The binder covers a mostly helical surface on a RidA family protein from Coriobacteriales. Small hydrophobic side chains lie in the middle of this patch, with glutamates and arginines around them and a loop along one edge.

The target sequence is: MYSIFTPDAPQPSGTFSQGASAARYVFVSGQLPIDPASGVLRDASIGVQTVQVIRNVEAVLADVGLGIDSVCKVTLFLTDLNDLEAVDEVCSERFEKPYPARSVVGVSALPHGASIQMECVACR

The binder is a nanobody, which starts as: QVQLVESGGGLAKPGGSLRLSCVATGTIYRIFIMGWYRQAPGKDRELVAEILVSRSAYYADSVKGRFTISRDDAKNAVYLQMSDLKSEDTAVYYCNIFELLRGSRSATFDEYWGQGTRVTVSS

This is the structural model for those sequences.
């Protein structure tokens, strides 16, 4: 098992890595809609925040030679489950069939006041 | 490269209406997210409205029921119909778009901003 680091995704600020590779699986830490260049949350609509979390996931995967098409499991954390339709519209432009397995969870809050967090598992 | 040209700003009386337009020009494949932001003097830039390809629209609480966003994909344009204008709506309004590259695996979304159009609401 080894940890994943890239300057093209938000830097971790605790006892975790941006991702980890183990055997055929790559685990991407939950991505918040933080701009990796500024280190600050995208203060924007749910649509733009979803674009940013997908970009951050892609950056972590790219470090190990994978793309979004290698993702086999997605977990979405939303502060407002009514946002799911907009999130799905953004996701439909980046994810292709066969779609990953997915969970969607409503939460009371996310760090930095984010509206969405995306956690992924990819397979080599 | 994409350039955004905003128009339609100007002076309005309280209770009046204005229609902002933003047209994207240059080499454009497909615009996915279009939106309007505003910045009043001494304040941070804030979201006003956003519209997706499906025409699903999202509005800041301060403008709900008064402003309507729309898009014309044939013209690569986004519009903001502002009604029942208030002095608090005085700001520079910025167009924002995200371009999606179909089939690309190395590029996801490109973001562009306009130069802004000033809206002043005063009696």
């Amino acid at each position: 098992m080894y940890s994943i680091f890239t300057p093209d995704a938000p830097q971790p600020s605790g006892t975790f890595s941006q991702g980890a590779s183990a055997a055929r699986y790559v685990f991407v830490s939950g991505q918040l809609p933080i701009d990796p260049a500024s280190g600050v949350l995208r203060d924007a609509s749910i649509g733009v925040q979803t674009v940013q979390v997908i970009r951050n996931v892609e950056a972590v995967l790219a470090d190990v030679g994978l793309g979004i098409d290698s993702v086999c499991k997605v977990t979405l954390f939303l502060t407002d489950l009514n946002d799911l339709e907009a999130v799905d519209e953004v996701c439909s432009e980046r994810f292709e069939k066969p779609y990953p397995a997915r969970s969607v969870v409503g939460v009371s809050a996310l760090p930095h006041g984010a509206s969405i967090q995306m956690e992924c598992v990819a397979c080599r | 490269q994409v350039q955004l040209v905003e128009s339609g700003g100007g002076l309005a009386k309280p209770g009046g209406s204005l229609r902002l337009s933003c047209v994207a020009t240059g080499t454009i494949y497909r615009i996915f997210i279009m939106g309007w932001y505003r910045q009043a003097p001494g304040k941070d830039r804030e979201l006003v409205a956003e519209i997706l390809v499906s025409r699903s629209a999202y509005y800041a609480d301060s403008v709900k029921g008064r402003f309507t966003i729309s898009r014309d994909d044939a013209k690569n344009a986004v519009y903001l119909q502002m009604s029942d204008l208030k002095s608090e709506d005085t700001a520079v309004y910025y167009c924002n778009i995200f371009e999606l590259l179909r089939g690309s695996r190395s590029a996801t979304f490109d973001e562009y901003w306009g130069q802004g159009t000033r809206v002043t609401v005063s009696s």

Residues are numbered sequentially along each chain, without antibody numbering. Every structure here is predicted and every binding outcome is inferred from those structures, with nothing measured. All substitutions are in the binder, and each variant is compared with the current lead, initially the starting design.

What happens with R to T at position 30, F to Y at position 32 and Y to G at position 58? R30 forms a salt bridge with target E93, F32 rests on target V90 and E93, and Y58 lies against target A86. Predicted binding is sharply reduced. No reliable pose emerges, so losing the charge pair and the ring at 58 is only a plausible explanation.

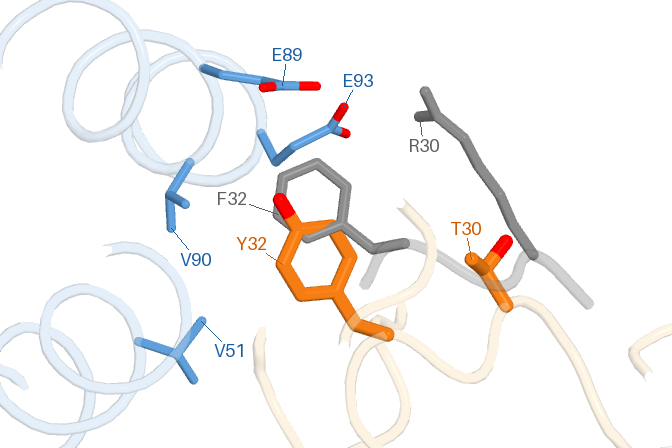
F to Y at 32 and R to T at 30 near target V90 and E93, with old side chains gray, new ones orange and target residues blue. Here and below, any dashes link polar atoms that lie close in one sampled model; the text counts only contacts that most of the models share.

How about F to L at position 32, S to T at position 54 and L to K at position 100? F32 and L100 both touch target E93, while S54 hydrogen bonds to target E89. This variant is a poorer predicted binder. Its placement is uncertain, and the three effects cannot be separated.

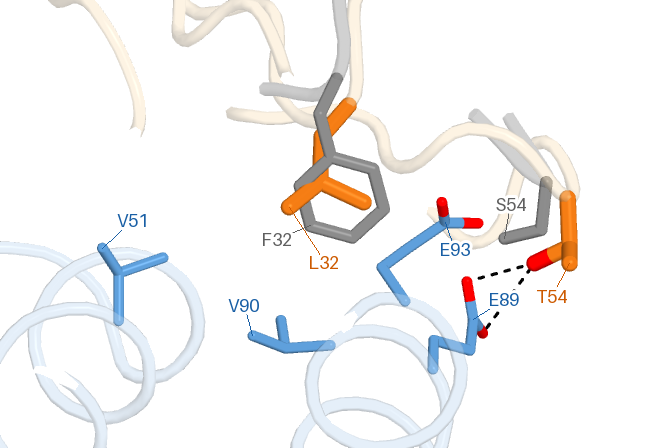
F to L at 32 and S to T at 54, with target E89, V90 and E93.

What comes of Y to A at position 58 with F to L at position 98? The tyrosine contacts target A86, and the phenylalanine covers target V48 and V51. The pair ranks lower. There is no dependable model of the complex, though both substitutions shrink side chains that supplied packing.

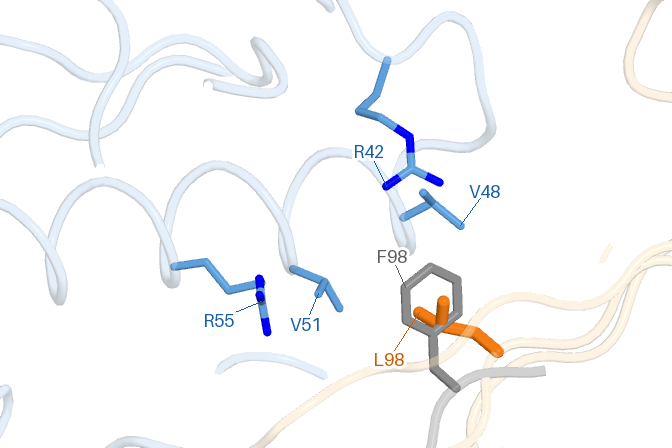
F to L at 98, with target V48 and V51.

And if F to L at position 98 comes with R to N at position 105 and D to M at position 110? F98 covers the two valines, R105 has no stable contact, and D110 grazes target R55. Predicted binding is essentially unchanged. L98 still reaches both valines, N105 makes a backbone hydrogen bond with target R94, and M110 has no lasting partner. Leucine seems acceptable at 98, which casts suspicion on the alanine in the previous variant.

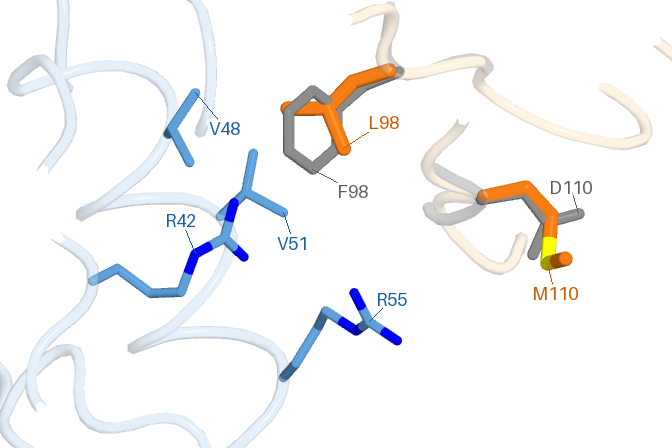
F to L at 98 and D to M at 110, with target V48, V51 and R55.

What does S to I at position 56 do alone? This CDR2 serine only brushes target E89. The substitution is predicted to boost binding, and the variant becomes the current lead. I56 packs against target E85 and A86, and binder Y58 adds contacts with target S45 and I46. Isoleucine probably covers surface that serine could not reach: even a glutamate offers a nonpolar stretch of side chain to lean on.

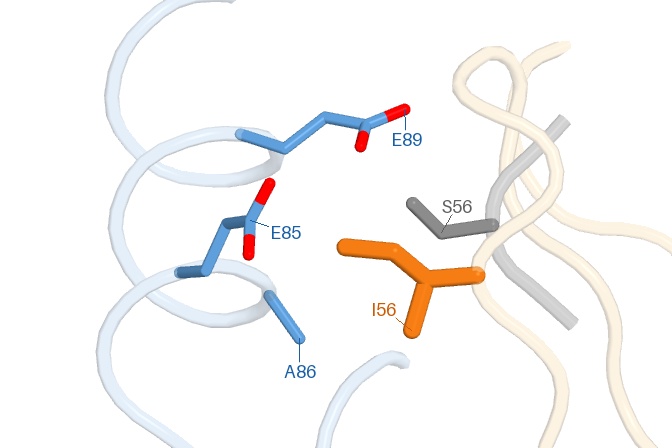
S to I at 56, with target E85, A86 and E89.

How does L to R at position 52 fare? The leucine sits against target A86 and E89. Predicted binding is greatly reduced. Arginine keeps both contacts and adds a salt bridge to E89, but binder E50 loses its hydrogen bond to target G47, V53 loses its backbone bond to E89, and I56 leaves E85. The longer side chain appears to disturb its CDR2 neighbors, at a cost the new charge pair cannot repay.

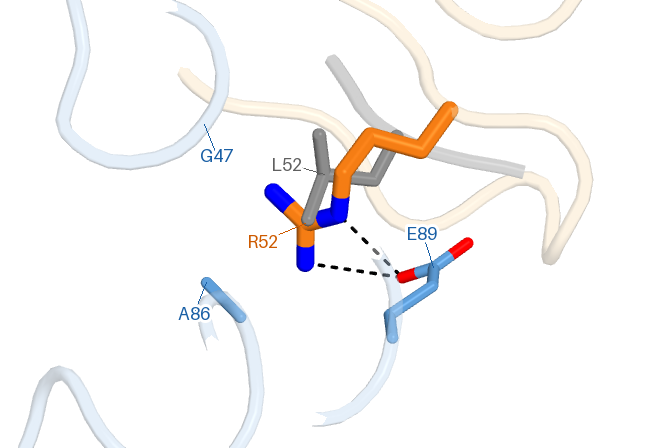
L to R at 52, with target G47, A86 and E89.

What about I to V at position 33 and F to L at position 109? I33 meets target G47 and V48, while F109 lies on target V51 and R94 and makes a backbone hydrogen bond with target R55. The variant ranks far lower and has no trustworthy pose. Trimming both side chains may loosen the hydrophobic center, but either could be responsible.

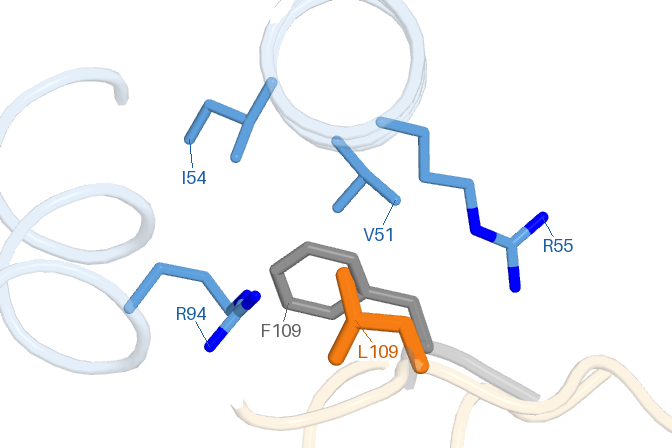
F to L at 109, with target V51, I54, R55 and R94.

What follows from L to Y at position 52 and E to I at position 111? L52 contacts target A86 and E89, and E111 pairs with target R42. This is a much poorer predicted binder. Y52 trades A86 for target G47, and I111 hardly reaches R42. Binder E50 loses its hydrogen bond to G47, and V53 and S54 lose their backbone bonds to E89. The echo of the arginine variant suggests limited room at 52, although the missing salt bridge may also count.

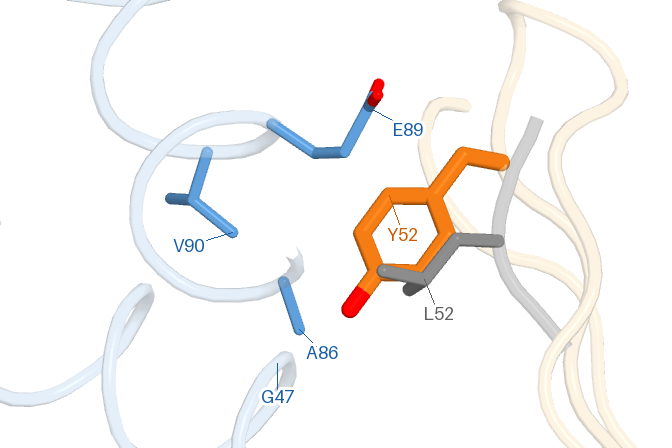
L to Y at 52, with target G47, A86 and E89.

How does E to Q at position 111 compare? The glutamate's partner is target R42, on the loop. Predicted binding is reduced. Glutamine makes no persistent contact, and binder I33, E50 and Y58 lose contacts with target V48, G47 and I46, respectively. Because glutamine is similar in size but neutral, the charge probably anchors this edge.

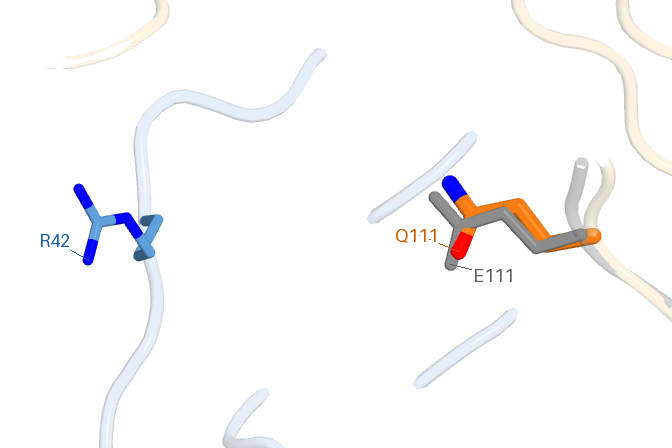
E to Q at 111, with target R42.

What is the effect of I to Y at position 33 with E to L at position 50? I33 touches target G47 and V48, and E50 hydrogen bonds to target S45 and the G47 backbone. The pair is predicted to diminish binding severely. The nanobody adopts a different pose, with Y33 on target V51 and R55 and L50 on V51. Leucine cannot replace those side-chain hydrogen bonds, and tyrosine may be too bulky for the original fit.

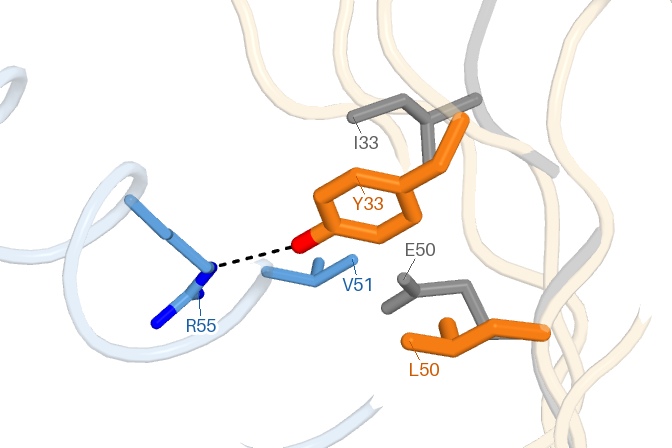
I to Y at 33 and E to L at 50 near target V51 and R55, with the old binder laid onto the new pose.

What about V to R at position 53, I to T at position 56 and Y to H at position 58? The V53 backbone bonds to target E89, I56 covers target E85 and A86, and Y58 touches target S45, I46 and A86 and hydrogen bonds to target D83. The variant ranks lower. R53 keeps the backbone bond and gains a salt bridge to target E93, but T56 only skims the surface and H58 retains just I46. Giving up the isoleucine's packing is a likely contributor.

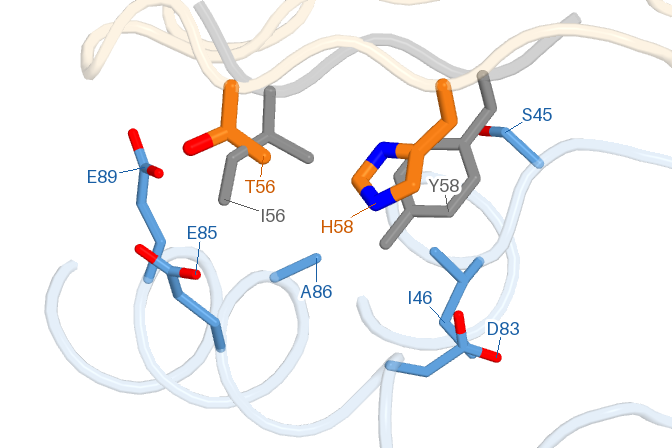
Y to H at 58 and I to T at 56, with target I46, D83, E85 and A86.

Where do I to R at position 56, F to E at position 98 and E to D at position 111 lead? The original residues contact target E85 and A86, V48 and V51, and R42, respectively. Predicted binding falls steeply, and the pose is unresolved. Burying a carboxylate against valines is usually costly, and aspartate has less reach than glutamate, but no single cause is established.

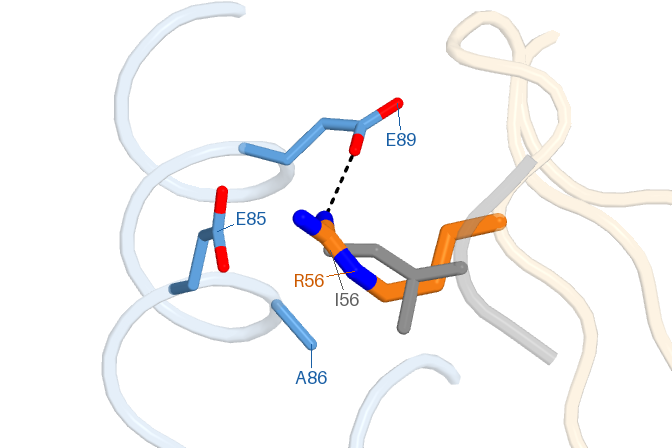
I to R at 56, with target E85, A86 and E89.

How do F to T at position 109 and E to I at position 111 fare together? In CDR3, F109 packs against target V51 and R94, and E111 pairs with target R42. The result is a far poorer predicted binder, with no convincing placement. Losing hydrophobic bulk and the salt bridge together probably leaves this loop with little grip.

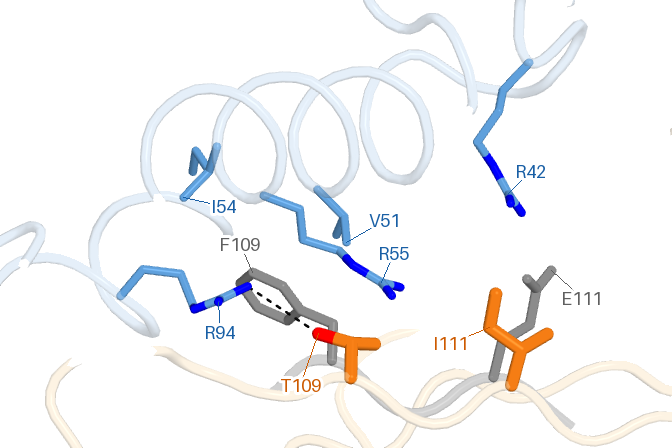
F to T at 109 and E to I at 111, with target R42, V51 and R94.

What happens with R to K at position 30, Y to Q at position 58 and F to I at position 109? R30 pairs with target E93, Y58 spans target S45, I46, D83 and A86, and F109 meets target V51, R55 and R94. Predicted binding is about the same, so the current lead stays. K30 preserves the salt bridge, Q58 touches S45 and bonds to the I46 backbone, and I109 packs against all three of the phenylalanine's partners. Apparently neither 58 nor 109 strictly requires a ring.

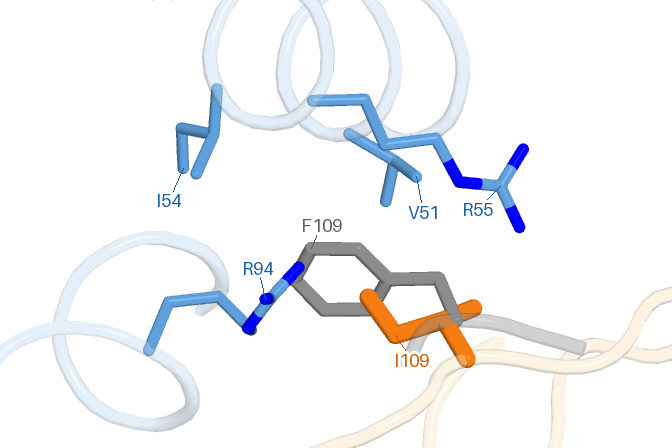
F to I at 109, with target V51, R55 and R94.

What do F to I at position 32 and A to K at position 107 bring? F32 lies on target V90 and E93, while A107 scarcely touches target R94. Predicted binding is improved, making this the current lead. I32 keeps only E93. K107 packs against R94, makes a backbone hydrogen bond with it and forms a salt bridge to target E96. Extending the interface to that glutamate could explain the gain, though neither substitution is tested alone.

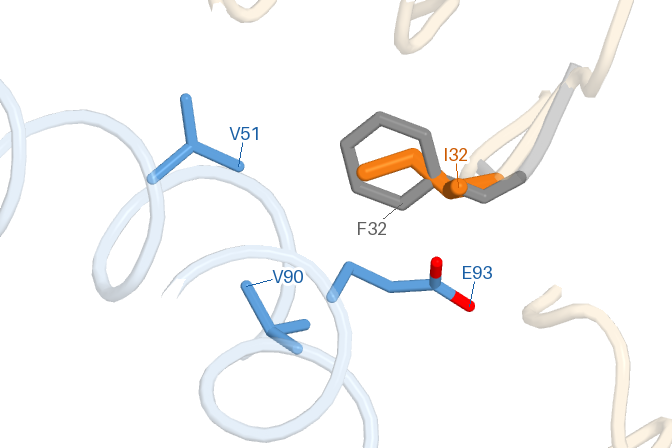
F to I at 32, with target V90 and E93.

What about V to R at position 53, F to I at position 98 and R to T at position 102? V53 bonds through its backbone to target E89, F98 covers target V48 and V51, and R102 has no regular partner. The variant ranks higher, and all three substitutions enter the current lead. R53 keeps the backbone bond, I98 touches only V51, and T102 stays off the target. Binder E50 now packs against V48 and bonds to its backbone. A smaller residue at 98 may let E50 settle closer, but the credit cannot be assigned.

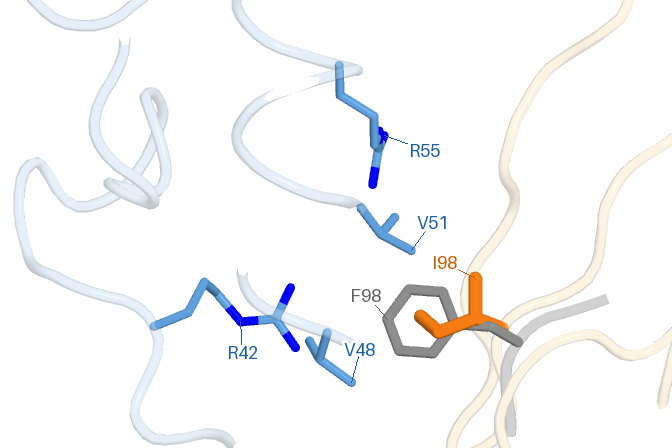
F to I at 98, with target V48 and V51.

Does R to G at position 55 make a difference? This binder arginine has no sustained contact with the target. Predicted binding is effectively unchanged. Glycine makes none either, consistent with a side chain outside the interface.

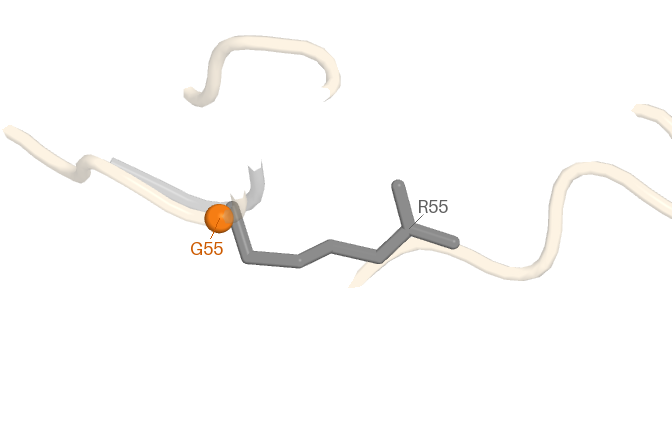
R to G at binder position 55, with no target residue close enough to be drawn.

And what of I to V at position 28, Y to H at position 58 and G to D at position 103? Only Y58 has steady contacts, with target S45, I46 and A86. The variant ranks about level and is not carried forward. H58 keeps S45 and I46, while V28 and D103 remain unengaged, so histidine seems an adequate stand-in here.

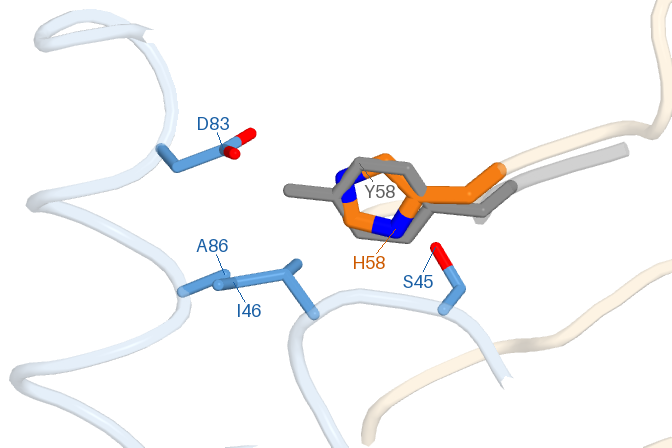
Y to H at 58, with target S45, I46 and A86.

The best design overall combines I32, R53, I56, I98, T102 and K107. It is a far better predicted binder than the start, and its interface is modelled with confidence.

Its sequence is: QVQLVESGGGLAKPGGSLRLSCVATGTIYRIIIMGWYRQAPGKDRELVAEILRSRIAYYADSVKGRFTISRDDAKNAVYLQMSDLKSEDTAVYYCNIIELLTGSRSKTFDEYWGQGTRVTVSS

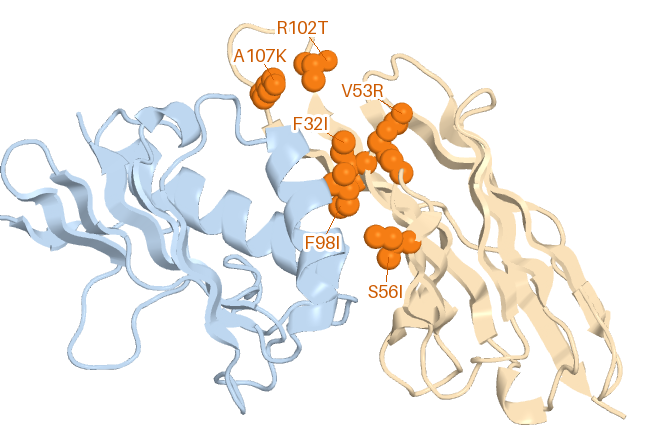
The whole final complex, with the target pale blue, the binder pale orange and side chains that differ from the start as orange spheres.

For this target, the predictions favor a hydrophobic center with well-placed polar contacts around it. Binder I33, I98 and F109 cover target G47, V48 and V51. Leucine also appears acceptable at 98, and isoleucine at 109. In CDR2, the models prefer leucine at 52 and isoleucine at 56 against the helix bearing target E85, A86 and E89. Position 58 accommodates tyrosine, histidine or glutamine, while variants with glycine or alanine there rank lower.

The favored designs keep the hydrogen bonds from binder E50 to the target backbone around S45 to V48, and from binder positions 53 and 54 to target E89. At the rim, they pair arginine or lysine at 30 with target E93, glutamate at 111 with target R42, and lysine at 107 with target E96.

The predictions argue against enlarging position 52 or neutralizing 111 and, less directly, against making 50 hydrophobic or putting an acid or a small polar residue in the center. A new salt bridge is not expected to help if it costs the packing and hydrogen bonds around it.